The target is a bacterial CPCC family cysteine-rich protein.

Target sequence: MGSGRRRRRGRRVSCPCCRHRTLAKRGDYVICPVCFWEDDGSDDLDRVGGPNGDLTLAQARRNYAALGACEEEFRHAVREPHPAERRGTWTRLDQ

Starting minibinder: MSKKEKEKKKERIFAAAVNEMIDIAKEEFEDIMEILEKMKDKKMKKKIIEFVKEIFQKVIEFLEEMMKHIHGHPKLKELLEAFKKEVNQ

All structures and binding effects described here are computed predictions rather than measurements.

## Candidate 1

E20->P replaces a helix 1 glutamate that rests against target P33 and forms a salt bridge with target R79. The calculation strongly disfavors it and finds no reliable binding mode. Proline removes the charge and probably distorts the helix.

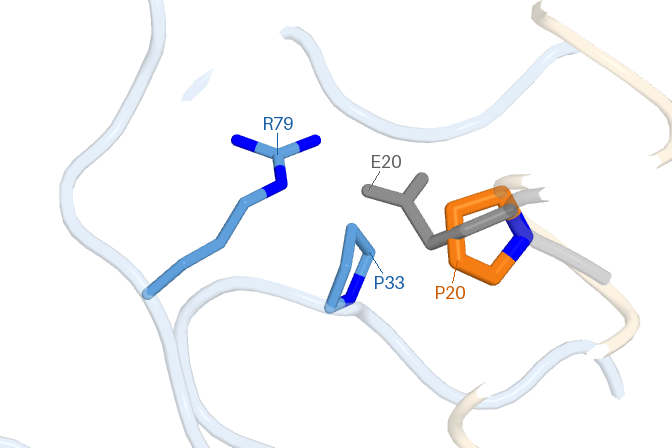
E20->P, overlaid on the earlier pose, near target P33 and R79, with the old side chain gray, the new one orange and target residues blue. These views use one predicted model apiece and draw its polar contacts as dashes; the text follows the consensus of the predictions, so the two can differ.

## Candidate 2

A16->M enlarges a helix 1 alanine lying against target I31 and F36. This is a far poorer predicted binder than the starting design, with no dependable placement. The hydrophobic patch probably leaves too little room for methionine.

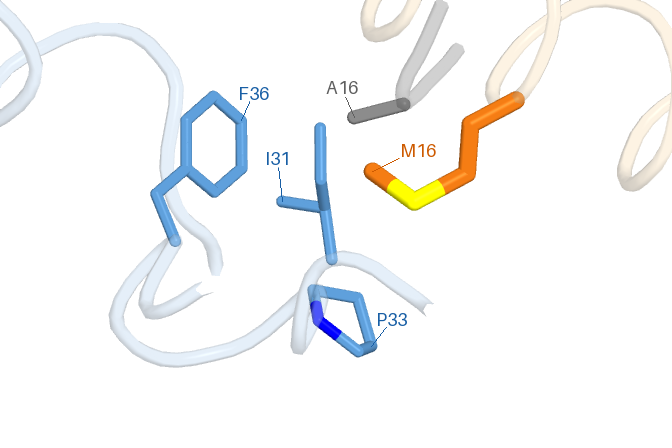
A16->M beside target I31, P33 and F36.

## Candidate 3

E27->Q + E30->A neutralizes helix 1 glutamates that pair with target R9 and touch target R8, respectively. The change is predicted to impair binding. Binder Q27 only grazes those arginines and A30 loses contact, suggesting that this basic stretch prefers acidic partners.

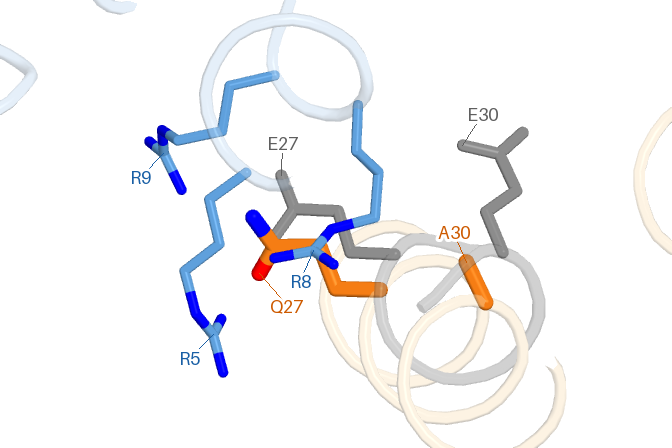
E27->Q + E30->A near target R5, R8 and R9.

## Candidate 4

K9->R + R12->E + E34->Q alters charged residues along helix 1. Binder K9 pairs with target E71, and E34 with target R8. Binder R12 lies against target I31, F36 and F74, pairs with E38, and hydrogen-bonds to N52 and the F36 and P51 backbones.

The candidate is heavily disfavored by the calculation, and its placement is uncertain. Repulsion between binder E12 and target E38 is a plausible cause, though no mutation is isolated.

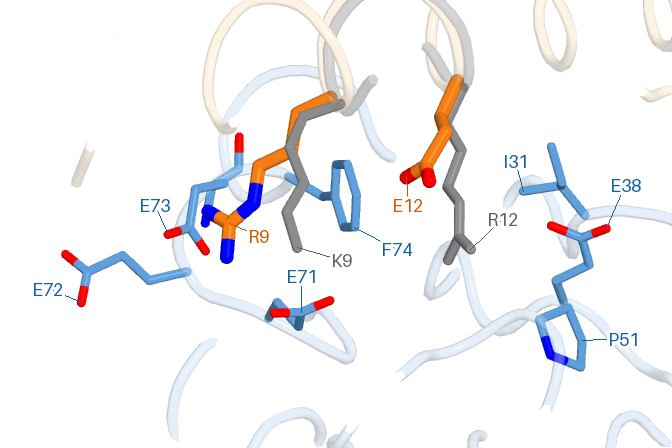
R12->E + K9->R, overlaid on the earlier pose, near target I31, E38, E71 and F74.

## Candidate 5

R12->K + E27->D keeps both charges while changing the arginine beside target E38 and the glutamate paired with target R9. It is predicted to bind more tightly and becomes the best design so far.

Binder K12 retains contact with target I31 and F74, the E38 salt bridge and the N52 hydrogen bond, while D27 merely brushes target R8. The contacts thin out, so they do not explain the gain.

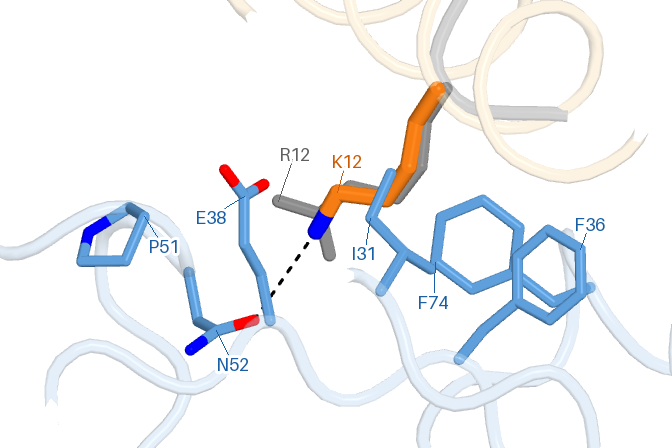
R12->K among target I31, F36, E38, N52 and F74.

## Candidate 6

E20->W + E28->M + K75->Y replaces the partner of target P33 and R79, a helix 1 residue without lasting contacts, and a helix 3 lysine paired with target D28. Binding is predicted to be weaker than for candidate 5.

Binder Y75 reaches target Y29 and V30, but W20 and M28 do not engage. The binder shifts, separating its A16 from target I31. The new aromatic contact apparently cannot offset this and the lost salt bridges.

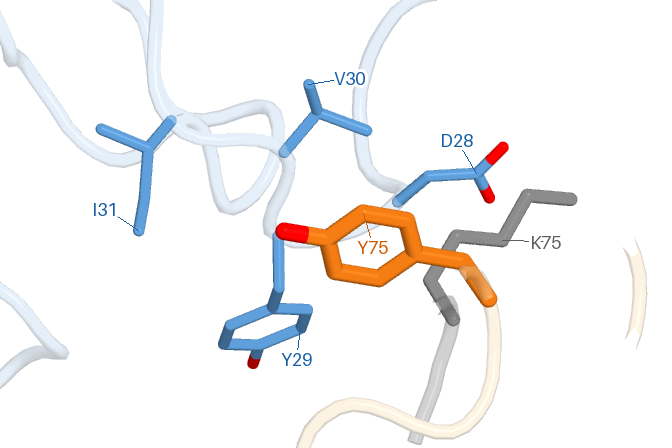
K75->Y near target D28, Y29, V30 and I31.

## Candidate 7

E20->I puts a branched hydrocarbon in place of the glutamate contacting target P33 and R79. It is predicted to impair binding severely.

Isoleucine still touches target P33 but cannot pair with R79. Binder K12 also trades its salt bridge to target E38 for a hydrogen bond to the F36 backbone. Hydrophobic contact alone seems insufficient at position 20.

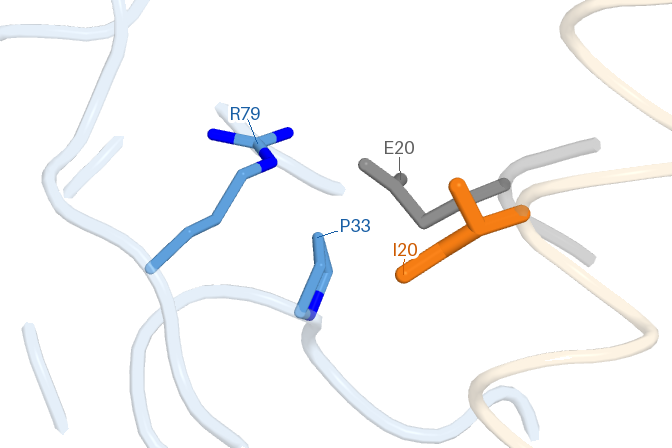
E20->I beside target P33 and R79.

## Candidate 8

N19->Q + H71->P + E81->D lengthens a helix 1 asparagine that grazes target V30 and changes loop and helix 3 residues away from the interface. Predicted binding is essentially unchanged, so candidate 5 is retained.

Binder Q19 rests against target V30 and hydrogen-bonds to the I31 backbone, and K12 bonds to the target F36 backbone. These gains may be offset by the loss of a salt bridge between binder K9 and target E73.

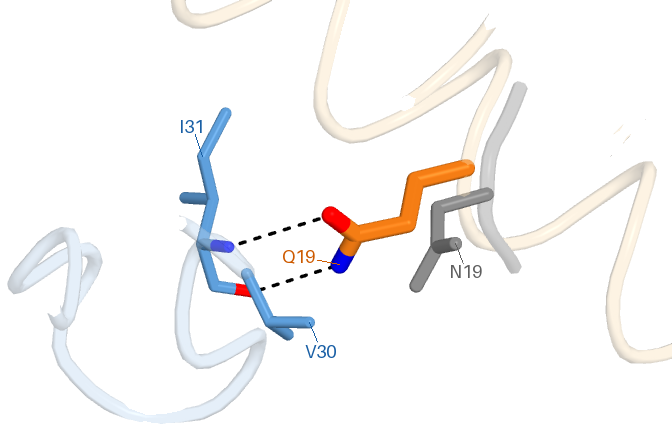
N19->Q beside target V30 and I31.

## Candidate 9

E28->P changes a helix 1 residue with no persistent target contact. The calculation disfavors it. Proline makes no contact either, so the likely cost is disruption of the helix that carries most of the interface.

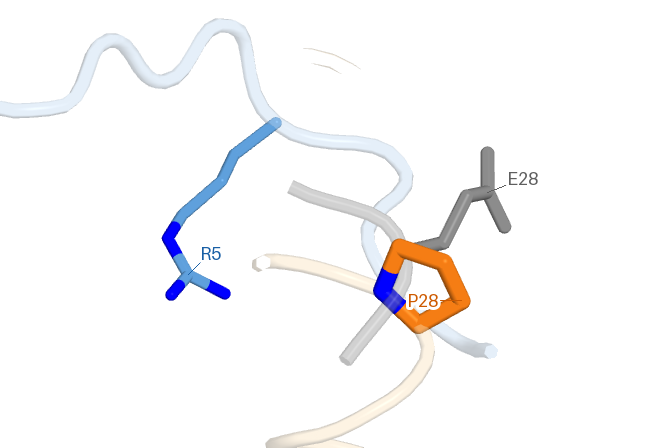
E28->P near target R5.

## Candidate 10

H73->R replaces a loop histidine that only brushes target Y29, I31 and E38. The result is a better predicted binder and is carried forward.

Binder R73 forms a salt bridge with target E38, probably because it is longer and more reliably charged than histidine. Binder D23 also gains a salt bridge to target R9.

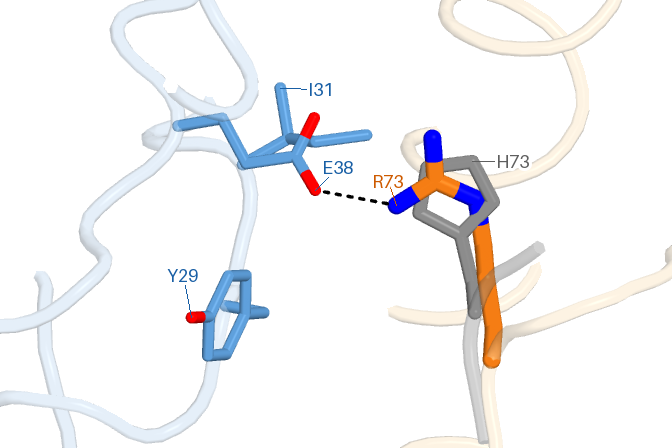
H73->R near target Y29, I31 and E38.

## Candidate 11

E20->D shortens the acid that contacts target P33 and R79. It is predicted to bind more weakly than candidate 10. Aspartate keeps the salt bridge but loses target P33, suggesting that side-chain length matters as well as charge.

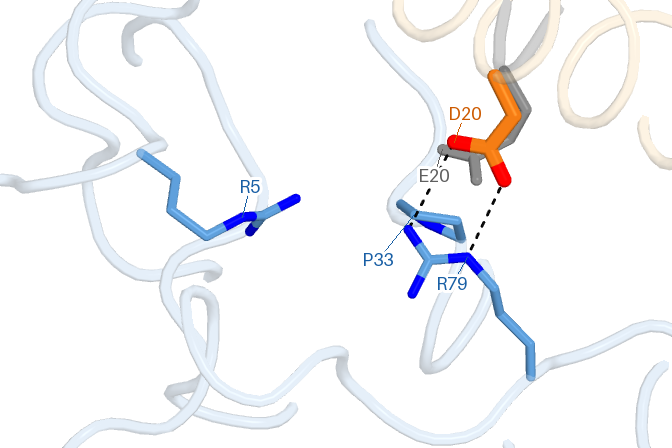
E20->D near target R5, P33 and R79.

## Candidate 12

K12->L + I13->V + D31->T alters helix 1. Binder K12 makes polar contacts with target F36, E38 and N52, I13 sits against target F36, F74 and A77, and D31 pairs with target R8.

The calculation strongly disfavors the combination and yields no trustworthy complex. Leucine cannot make lysine's side-chain bonds, valine fills less space and threonine lacks charge, so any of them could contribute.

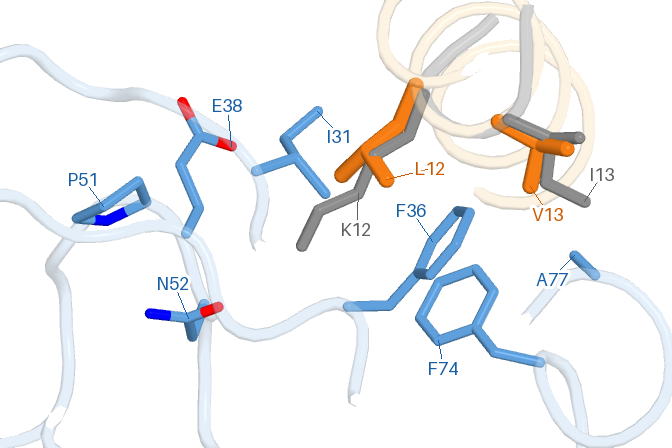
K12->L + I13->V among target I31, F36, E38, N52, F74 and A77.

## Candidate 13

E20->D + D23->Y combines the shorter acid opposite target P33 and R79 with replacement of a helix 1 aspartate paired with target R9 and R12. This is a much poorer predicted binder.

Binder D20 keeps both partners here, Y23 lies against target R12 and A24, and K12 loses close packing with target E38. The drop exceeds that of E20->D alone, implicating tyrosine's bulk or lack of charge.

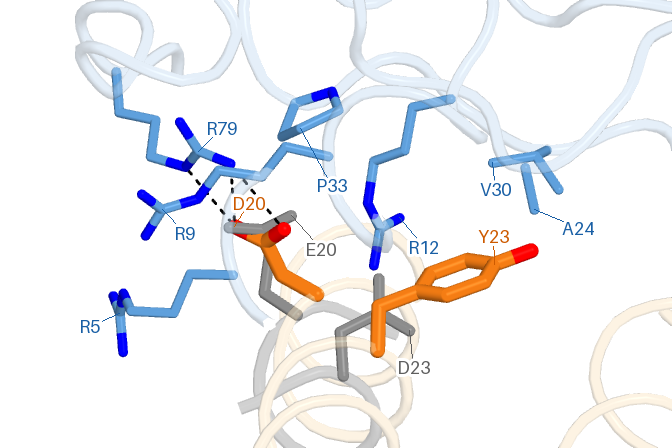
E20->D + D23->Y near target R9, R12, A24, P33 and R79.

## Candidate 14

N19->Q + D23->A + L79->R changes the asparagine grazing target V30, the aspartate paired with target R9 and R12, and a helix 3 leucine without stable target contact. It is predicted to improve binding and replaces candidate 10 as the best design so far.

Binder Q19 lies against target V30 and I31 and hydrogen-bonds to the I31 backbone. Binder R79 bonds to the target D28 backbone, and K75 gains contact with target Y29. Together these may outweigh the salt bridges lost at binder positions 12, 20 and 23, though no single mutation can be credited. Since alanine is tolerated at 23, bulk is the likelier problem with tyrosine.

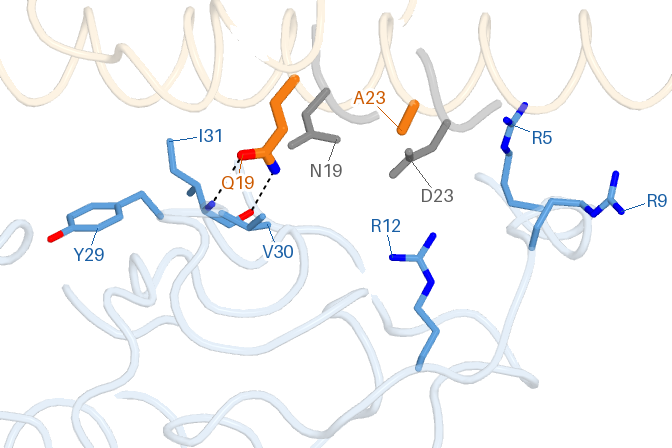
N19->Q + D23->A near target R9, R12, V30 and I31.

## Candidate 15

R73->N replaces the loop arginine paired with target E38. The candidate is disfavored by the calculation. Asparagine makes no lasting contact, and binder K75 loses its packing against target D28. As with histidine, a shorter, largely neutral side chain seems ill suited here.

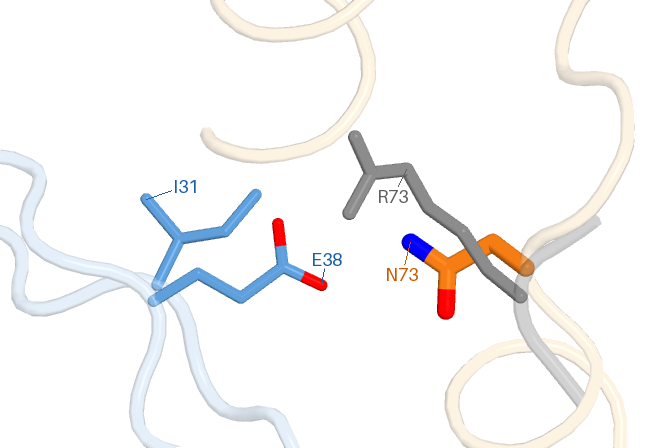
R73->N near target I31 and E38.

## Candidate 16

E20->D is applied to candidate 14, where the glutamate touches only target P33. Predicted binding is about the same, and the mutation is not kept. Aspartate loses that contact, so the tolerance is not fully explained, but position 20 may matter less without its salt bridge to target R79.

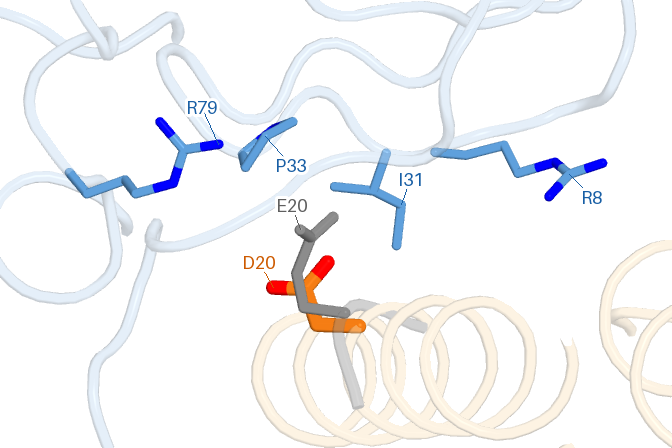
E20->D near target R8, I31, P33 and R79.

## Candidate 17

K12->Q + D27->R + E28->V replaces the lysine contacting target I31, F36, N52 and F74, along with acids that now engage target R7. The candidate is predicted to bind more weakly.

Binder Q12 keeps only target F74, R27 approaches the like-charged target R9, V28 makes no contact, and K75 loses its packing against target D28. Lost bonds and charge repulsion probably both contribute.

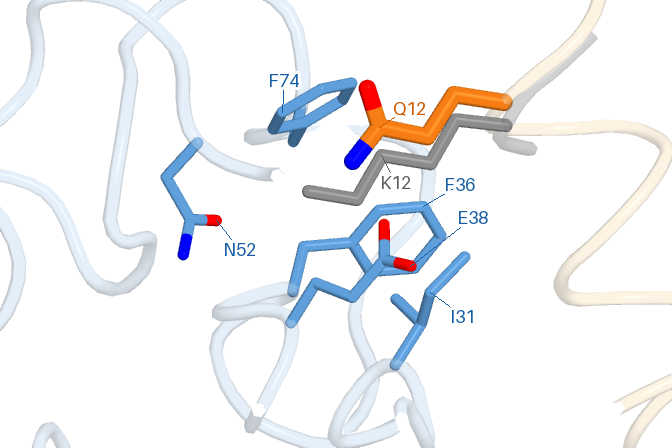
K12->Q among target I31, F36, E38, N52 and F74.

## Candidate 18

K12->R + E20->M restores arginine at the site bounded by target I31, F36, N52 and F74, and replaces the glutamate against target P33. The pair is predicted to impair binding greatly.

Binder R12 regains its bonds to target E38 and the P51 backbone, and binder E28 and E34 pair with target R5 and R8, while M20 only skims target P33. These richer contacts do not explain the drop. It fits the poor showing of other nonpolar residues at 20, but arginine may also contribute.

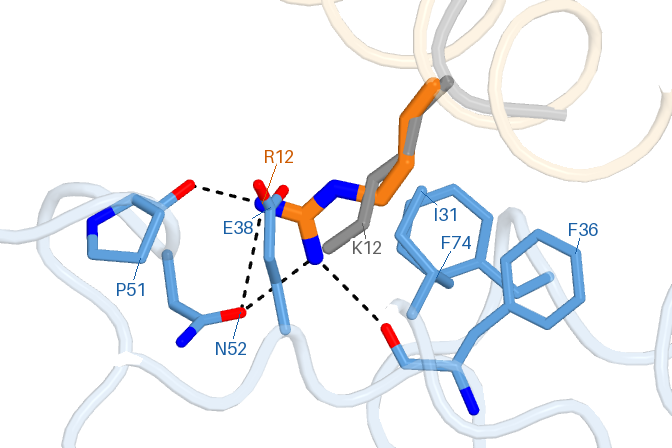
K12->R among target I31, F36, E38, P51, N52 and F74.

## What the predictions favor

Candidate 14 is the best design overall, a far better predicted binder than the start, with a confidently modelled interface. It carries R12->K + N19->Q + D23->A + E27->D + H73->R + L79->R.

Final sequence: MSKKEKEKKKEKIFAAAVQEMIAIAKDEFEDIMEILEKMKDKKMKKKIIEFVKEIFQKVIEFLEEMMKHIHGRPKLKERLEAFKKEVNQ

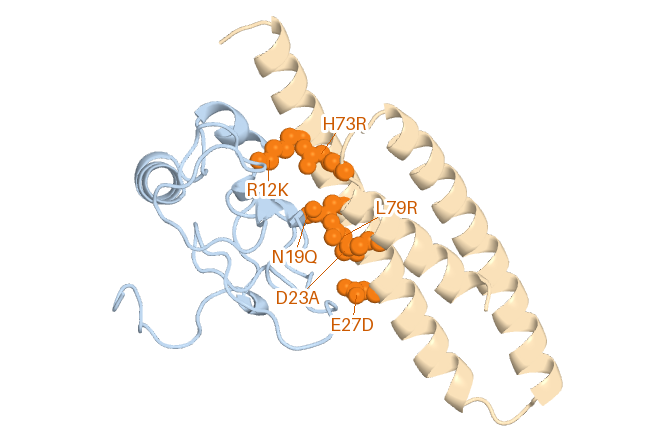
The final complex, with the target pale blue, the binder pale orange and side chains that differ from the start as orange spheres.

The predictions favor a helix laid across the target's hydrophobic I31, F36, F74 and A77, with a small alanine at binder position 16 and isoleucine at 13. Lysine at 12 spans this patch and hydrogen-bonds to target N52 and the F36 backbone. Glutamine at 19 reaches the target I31 backbone, although its benefit is not isolated. Position 20 favors an acid beside target P33, with glutamate the safer choice.

Around this core, the favored design offers positive side chains to the target's acidic region: binder R73, the only individually demonstrated gain in the predictions, pairs with target E38, K9 pairs with target E71, and K75 and R79 meet target D28. Acids at binder positions 27, 28 and 31 face target R7 and R9.

The predictions argue against proline within helix 1, bulk at 16 or 23, nonpolar residues at 20 and a short neutral residue at 73. Combinations that remove the positive charge at 12 or the acids facing the target's arginine-rich stretch at 27 to 31 are also disfavored.